A nanobody against photosystem reaction center subunit H

This site on photosystem reaction center subunit H mixes oily side chains with exposed backbone along strands and loops. A binder has to cover the nonpolar surface without leaving polar groups buried and unpaired. The structures described here, and every reported gain, loss or tie, are computational estimates rather than measurements.

Target sequence: MPSIYAKGLTGKKVVATDGTEVGKLESVIADMRTGELINILIKPDISFDTSGLDMEGDFIRIPFVAVKAAKDVVTIDMNKLRYDTRDLASIEV

Starting nanobody: QVQLQESGGGLVQPGGSLRLSCAASGSDLSNYNAGWYRQAPGKQREPVAISYVLGFELYAEPVKGRFTISRDNAQNKVYLQMNSLKPEDTAVYYCWLRDTSTKRNSWGQGTQVTVSS

Numbering is sequential along each chain, not by an antibody scheme. The starting binder works mainly through CDR2. Its Tyr52 hydrogen-bonds to the backbone of target Gly35 and rests on Gly35 and Leu37. Binder Leu54 meets target Phe64 and Ala70, binder Phe56 covers target Leu9, Val28 and Leu37, and binder Leu58 lies against target Ile4, Ala6, Ala30 and Met32. All substitutions are in the binder, and each mutant is made from and compared with the template, the best design so far.

Versus the template, the mutant with leucine in place of Tyr52 and lysine in place of Phe56 is predicted to bind worse. No reliable pose emerges. Leucine cannot make the tyrosine's hydrogen bond, and lysine brings a charge to a nonpolar patch, so either could be responsible.

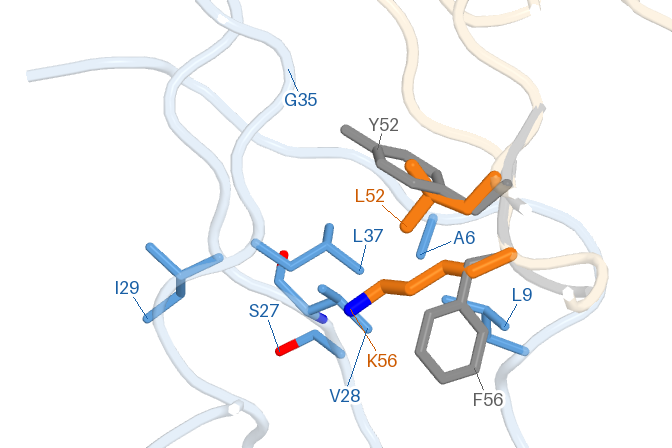
Lysine for Phe56 and leucine for Tyr52, laid onto the template's pose near target Leu9, Val28, Gly35 and Leu37, with old side chains gray, new ones orange and target residues blue. Only one of the repeated predictions is pictured each time, with dashes for its possible hydrogen bonds; only those that persist from model to model count as bonds in the text.

In silico, affinity with lysine in place of Arg98 is about on par with the template. The CDR3 arginine has no consistent partner, whereas lysine hydrogen-bonds to the backbone of target Thr34, and binder Glu61 gains a backbone bond with target Ser3. These additions bring no clear benefit, and the substitution is not kept.

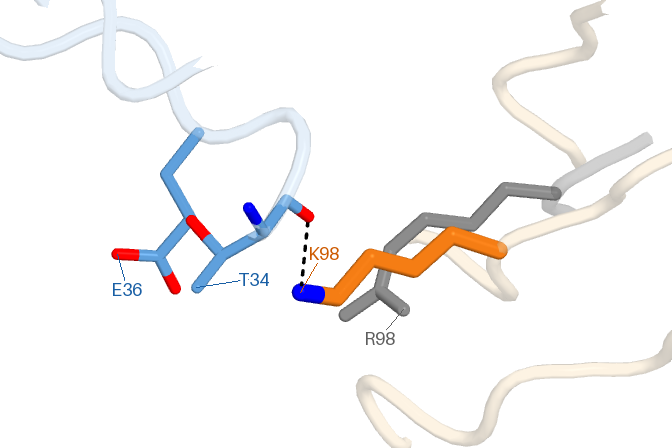
Lysine for Arg98, with target Thr34 and Glu36.

Introduced together, aspartate in place of Leu54 and asparagine in place of Phe56 produce a predicted loss in binding. The complex has no dependable pose. Both new side chains are short and polar, probably poor cover for target Phe64, Val28 and Leu37.

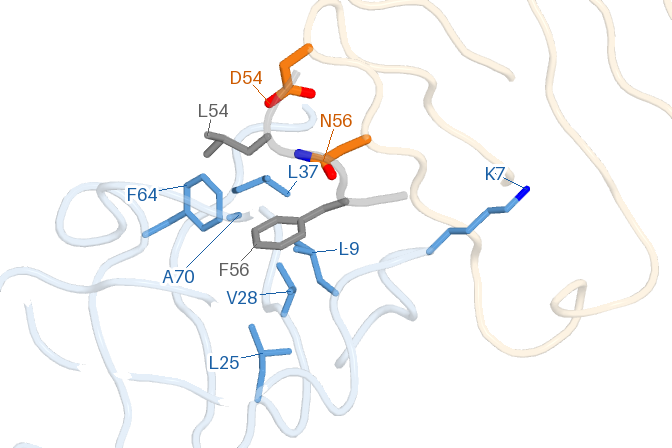
Asparagine for Phe56 and aspartate for Leu54, with target Leu9, Val28, Leu37, Phe64 and Ala70.

Per the model, combining tyrosine in place of Phe56, phenylalanine in place of Tyr59 and histidine in place of Arg98 probably lowers affinity. The pose becomes uncertain. Binder Tyr59 and Arg98 make little contact in the template, so suspicion falls on the new hydroxyl at 56, among nonpolar neighbors, though its effect is not isolated.

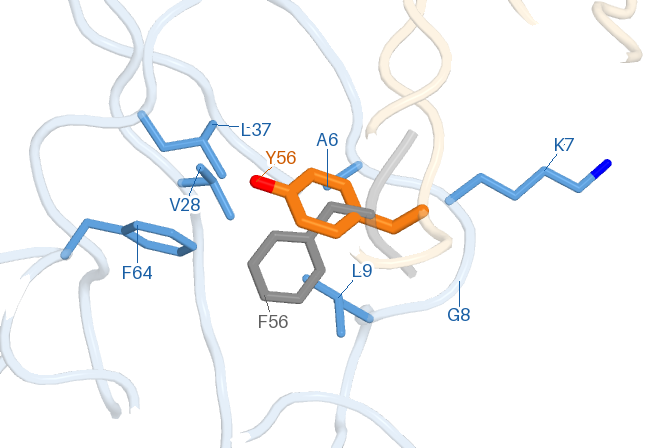
Tyrosine for Phe56, with target Ala6, Leu9, Val28, Leu37 and Phe64.

Once phenylalanine in place of Leu54, glycine in place of Phe56 and arginine in place of Leu58 are introduced, the modelled interaction weakens. No convincing arrangement is found. Glycine removes a central ring and arginine brings charge toward target Ile4 and Met32, either of which could mask the effect at 54.

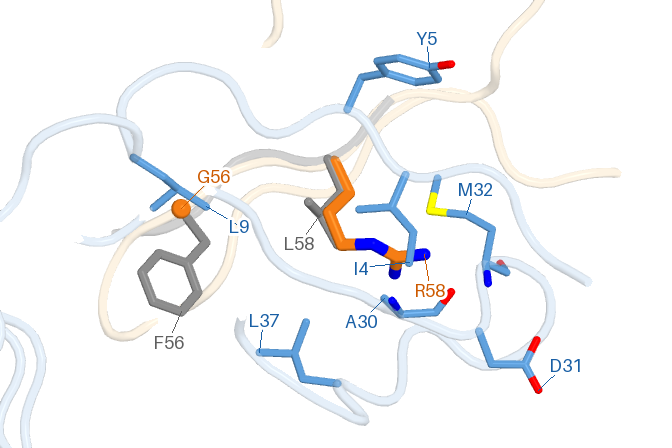
Arginine for Leu58 and glycine for Phe56, laid onto the template's pose near target Ile4, Leu9, Ala30, Met32 and Leu37.

Predicted affinity after leucine in place of Tyr52 and glutamine in place of Leu58 is reduced. Although binder Phe56 is intact, the pose is unresolved. The lost bond to target Gly35 and a polar amide facing target Ile4 and Ala6 are both plausible causes.

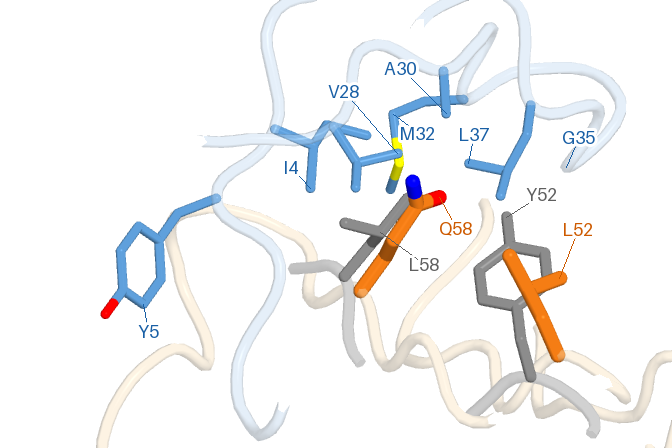
Glutamine for Leu58 and leucine for Tyr52, with target Ile4, Val28, Met32, Gly35 and Leu37.

Against the template, the mutant with arginine in place of Phe56, asparagine in place of Leu58 and serine in place of Arg98 is expected to bind worse. It yields no trustworthy pose. Positions 56 and 58 turn polar together, which likely strips the cover from the target's oily patch.

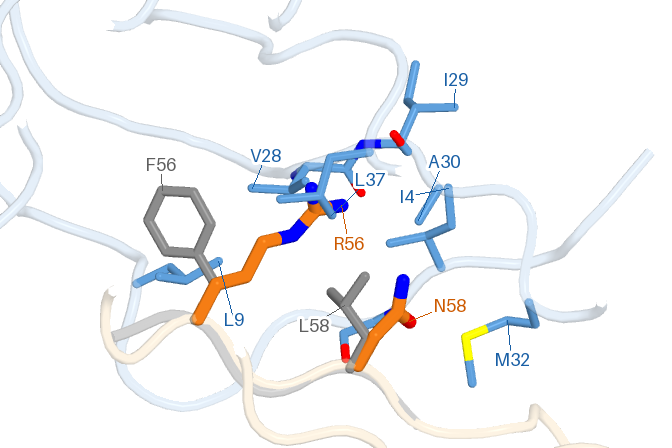
Arginine for Phe56 and asparagine for Leu58, laid onto the template's pose near target Ile4, Leu9, Val28, Met32 and Leu37.

With tyrosine in place of Leu54, glycine in place of Tyr59 and lysine in place of Arg98, computed affinity improves over the template. Tyr54 keeps the leucine's contacts with target Phe64 and Ala70 and adds Leu37. Where Tyr59 only grazed target Tyr5 and Met32, Gly59 pairs backbone to backbone with Tyr5. Lys98 forms a salt bridge with target Glu36, while binder Tyr52 loses its packing against target Gly35. Lys98 alone was neutral, so the gain probably needs at least one of the other substitutions. All three enter the template.

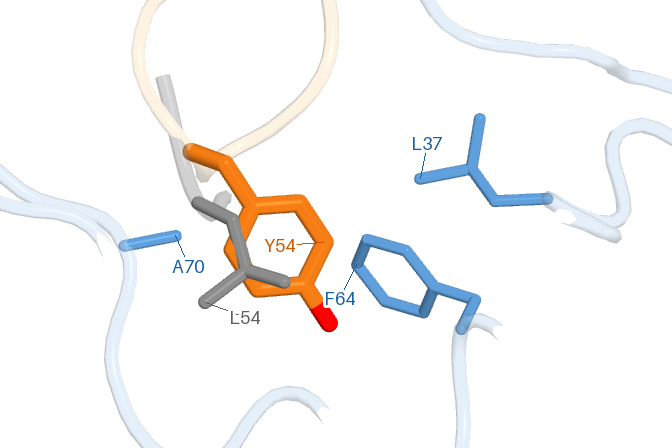
Tyrosine for Leu54, with target Leu37, Phe64 and Ala70.

Introduced into this template, leucine in place of Ile50 and lysine in place of Tyr54 produce a predicted gain in binding. Position 50 merely trades a glancing contact with target Gly35 for one with Met32. Lys54 gives up the tyrosine's packing on target Leu37 and Ala70, but lies along Phe64 and Val67, hydrogen-bonds to their backbone, and pairs its own backbone with Ala70. Lysine plausibly suits this spot because its hydrocarbon stem can pack while its amine reaches carbonyls at the end of a short helix. Binder Phe56 also gains target Ile40 and Phe64, while leaving Gly8. The credit cannot be divided here, and both substitutions are kept.

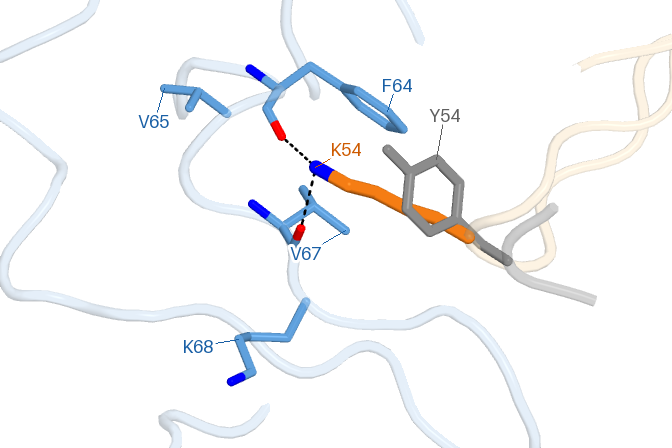
Lysine for Tyr54, with the old binder laid onto the new pose beside target Phe64, Val65, Val67 and Lys68.

Per the model, tyrosine in place of Gly59, restoring the original residue, probably lowers affinity. The backbone bond with target Tyr5 survives, so it does not require glycine, and the ring adds contact with target Lys7. However, binder Glu46 and Pro47 lose target Pro2 and Met1, and binder Lys54 loses its bond to target Phe64. The larger side chain may shift how the whole binder sits. Glycine stays.

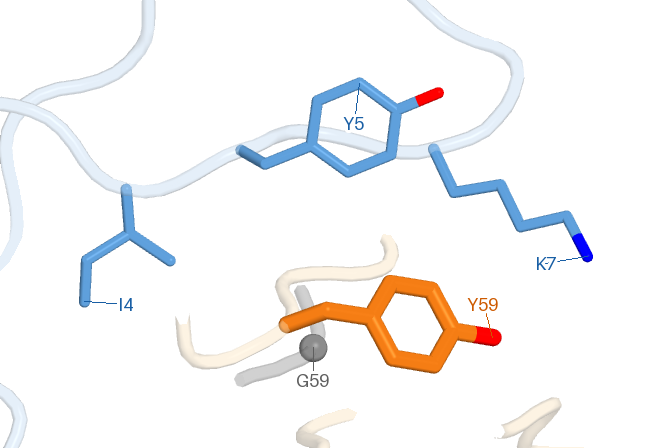
Tyrosine for Gly59, with target Ile4, Tyr5 and Lys7.

Once phenylalanine is introduced in place of Leu58, the modelled interaction strengthens greatly. The ring keeps the leucine's contacts with target Ile4, Ala6 and Val28 and exchanges Met32 for Leu37. Elsewhere, binder Pro47, Lys54 and Lys98 gain contact with target Ile4, Lys68 and Gly35, respectively. The broader side chain appears to fill this nonpolar hollow better and seat its neighbors more closely. This mutant becomes the template.

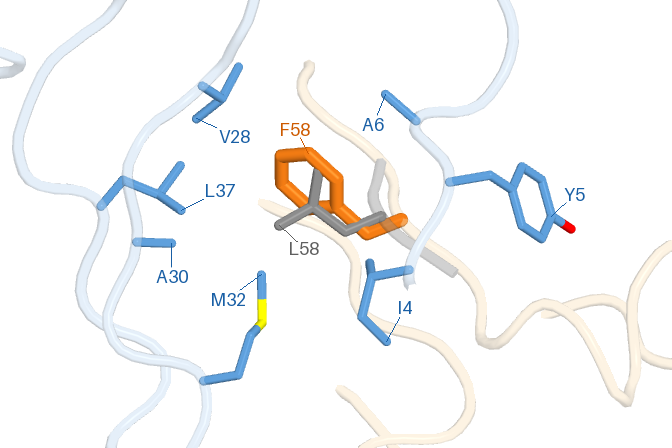
Phenylalanine for Leu58, with target Ile4, Ala6, Val28, Met32 and Leu37.

Predicted affinity after isoleucine in place of Gly55 is sharply reduced. No credible pose remains, though the glycine only brushes target Ala70. That slight contact does not explain the loss; the CDR2 turn may need a backbone shape that glycine allows, or lack room for a side chain.

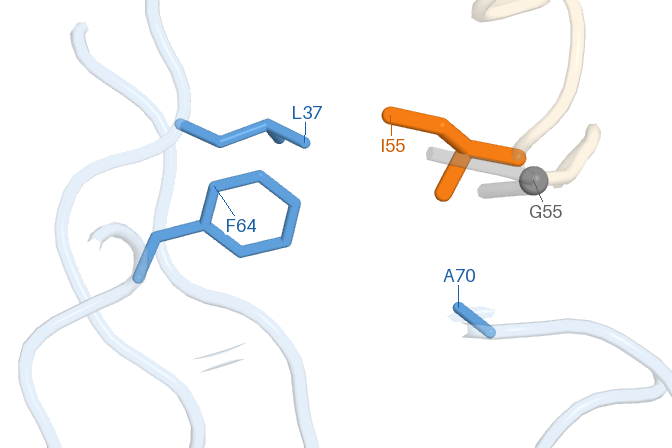
Isoleucine for Gly55, with target Leu37, Phe64 and Ala70.

Versus the template, the mutant with tryptophan in place of Phe56, glycine in place of Phe58 and valine in place of Lys98 is predicted to bind far worse. Its placement is uncertain. Glycine empties the hollow at 58, tryptophan may crowd the space that Phe56 fills between target Leu9 and Phe64, and valine has no amine for the backbone of target Thr34.

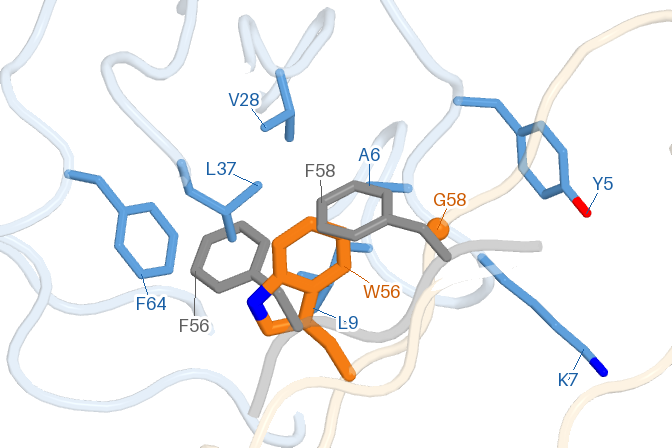
Tryptophan for Phe56 and glycine for Phe58, with target Ala6, Leu9, Val28, Leu37 and Phe64.

In silico, affinity declines steeply with threonine in place of Leu50, aspartate in place of Tyr52 and leucine in place of Gly55. No pose can be trusted. Leu50 has by now settled against target Met32 and Tyr52 again covers target Gly35, so both changes risk useful packing, but losing Gly55 could be enough by itself.

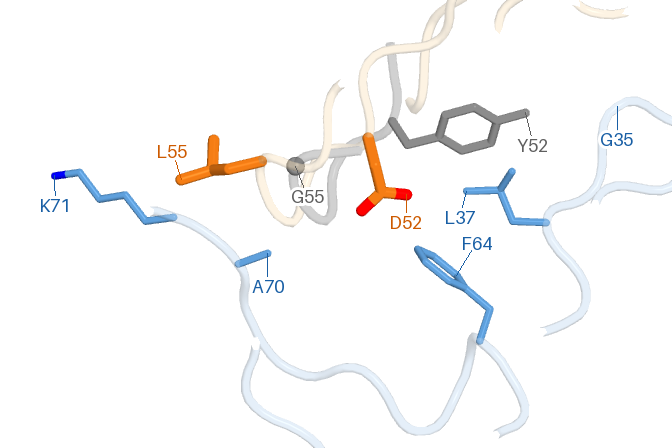
Aspartate for Tyr52 and leucine for Gly55, with target Gly35, Leu37, Phe64 and Ala70.

Introduced alone, tryptophan in place of Gly55 produces a large predicted loss in binding. Instead of extending the faint contact with target Ala70, it leaves the pose undefined. An aromatic side chain thus fares as poorly as a branched one, consistent with a need for glycine's smallness or flexibility.

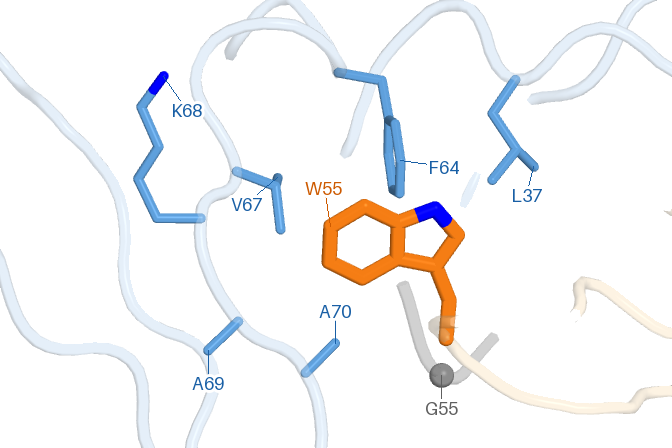
Tryptophan for Gly55, with target Leu37, Phe64, Val67 and Ala70.

Per the model, valine in place of Leu50 with alanine in place of Gly59 probably lowers affinity a great deal. These modest changes leave no reliable pose. Valine may fall short of target Met32, and a methyl group at 59 may disturb the fit beside target Tyr5. Yet even tyrosine at 59 retained a pose in an earlier template, so the cause is unclear.

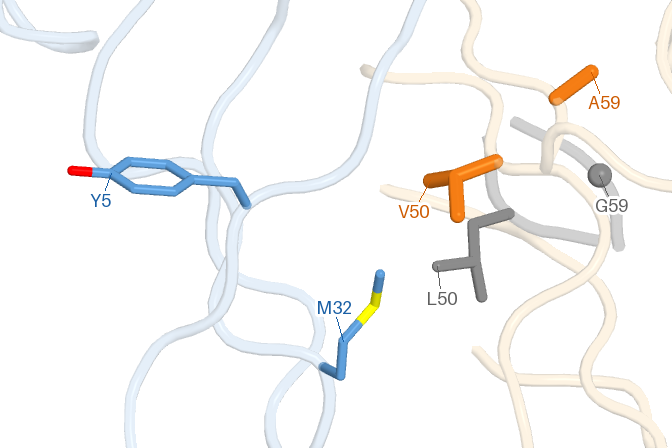
Alanine for Gly59 and valine for Leu50, with target Tyr5 and Met32.

Once phenylalanine is introduced in place of Lys54, the computed interaction weakens markedly. The ring touches target Phe64 and Ala70, much as leucine and tyrosine did, but the hydrogen bonds to the backbone of Phe64, Val67 and Ala70 vanish. Binder Pro47, Phe56 and Glu57 also lose contacts, while Phe58 picks up target Ala30. This isolated change suggests that packing at 54 cannot replace the lysine's hydrogen bonds.

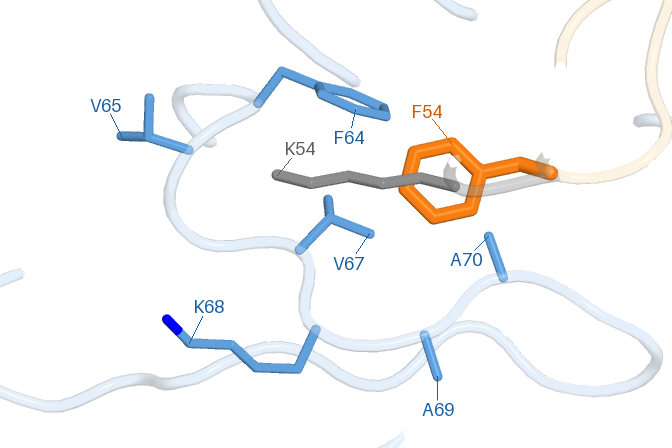
Phenylalanine for Lys54, with target Phe64, Val67, Lys68 and Ala70.

Predicted affinity after valine in place of Phe58 is much reduced. Valine only skims target Ala6, Val28 and Leu37 and no longer reaches Ile4, while binder Glu46 and Pro47 lose contacts with the target's N-terminus. Since phenylalanine outperforms both leucine and valine, the hollow seems to need bulk as well as nonpolar character.

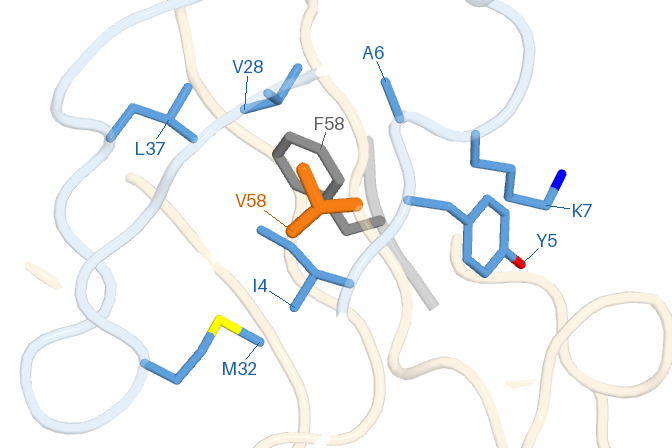
Valine for Phe58, with target Ile4, Ala6, Val28 and Leu37.

The best design overall is the template formed when Phe58 came in, carrying Leu50, Lys54, Phe58, Gly59 and Lys98. It is predicted to bind far better than the starting nanobody, with a confidently modelled interface.

Final nanobody: QVQLQESGGGLVQPGGSLRLSCAASGSDLSNYNAGWYRQAPGKQREPVALSYVKGFEFGAEPVKGRFTISRDNAQNKVYLQMNSLKPEDTAVYYCWLKDTSTKRNSWGQGTQVTVSS

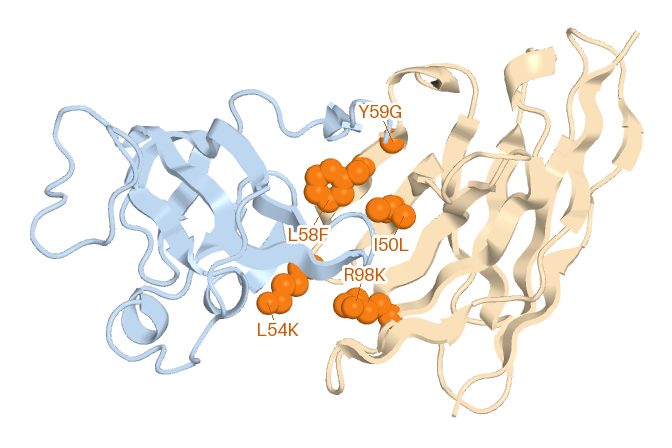
The whole final complex, with the target pale blue, the binder pale orange and side chains that differ from the start as orange spheres.

For this target, the predictions favor a nonpolar CDR2 core bordered by hydrogen bonds to the target's backbone. Binder Phe56 and Phe58 cover target Ile4, Ala6, Leu9, Val28, Leu37 and Phe64, and position 54 does best with a lysine reaching the backbone of target Phe64 and Val67. Glycine is preferred at binder positions 55 and 59, and the main chain at 57, 59 and 61 pairs with target Lys7, Tyr5 and Ser3. Binder Tyr52, Leu50 and Lys98 line the target loop from Met32 to Glu36, although Lys98 alone brings no clear gain. The preferences for Leu50, Tyr52 and Phe56 are less certain, since none is changed alone. The models argue against polar or small residues at 56 and 58, bulk at 55 or 59, and trading the lysine at 54 for a purely nonpolar ring.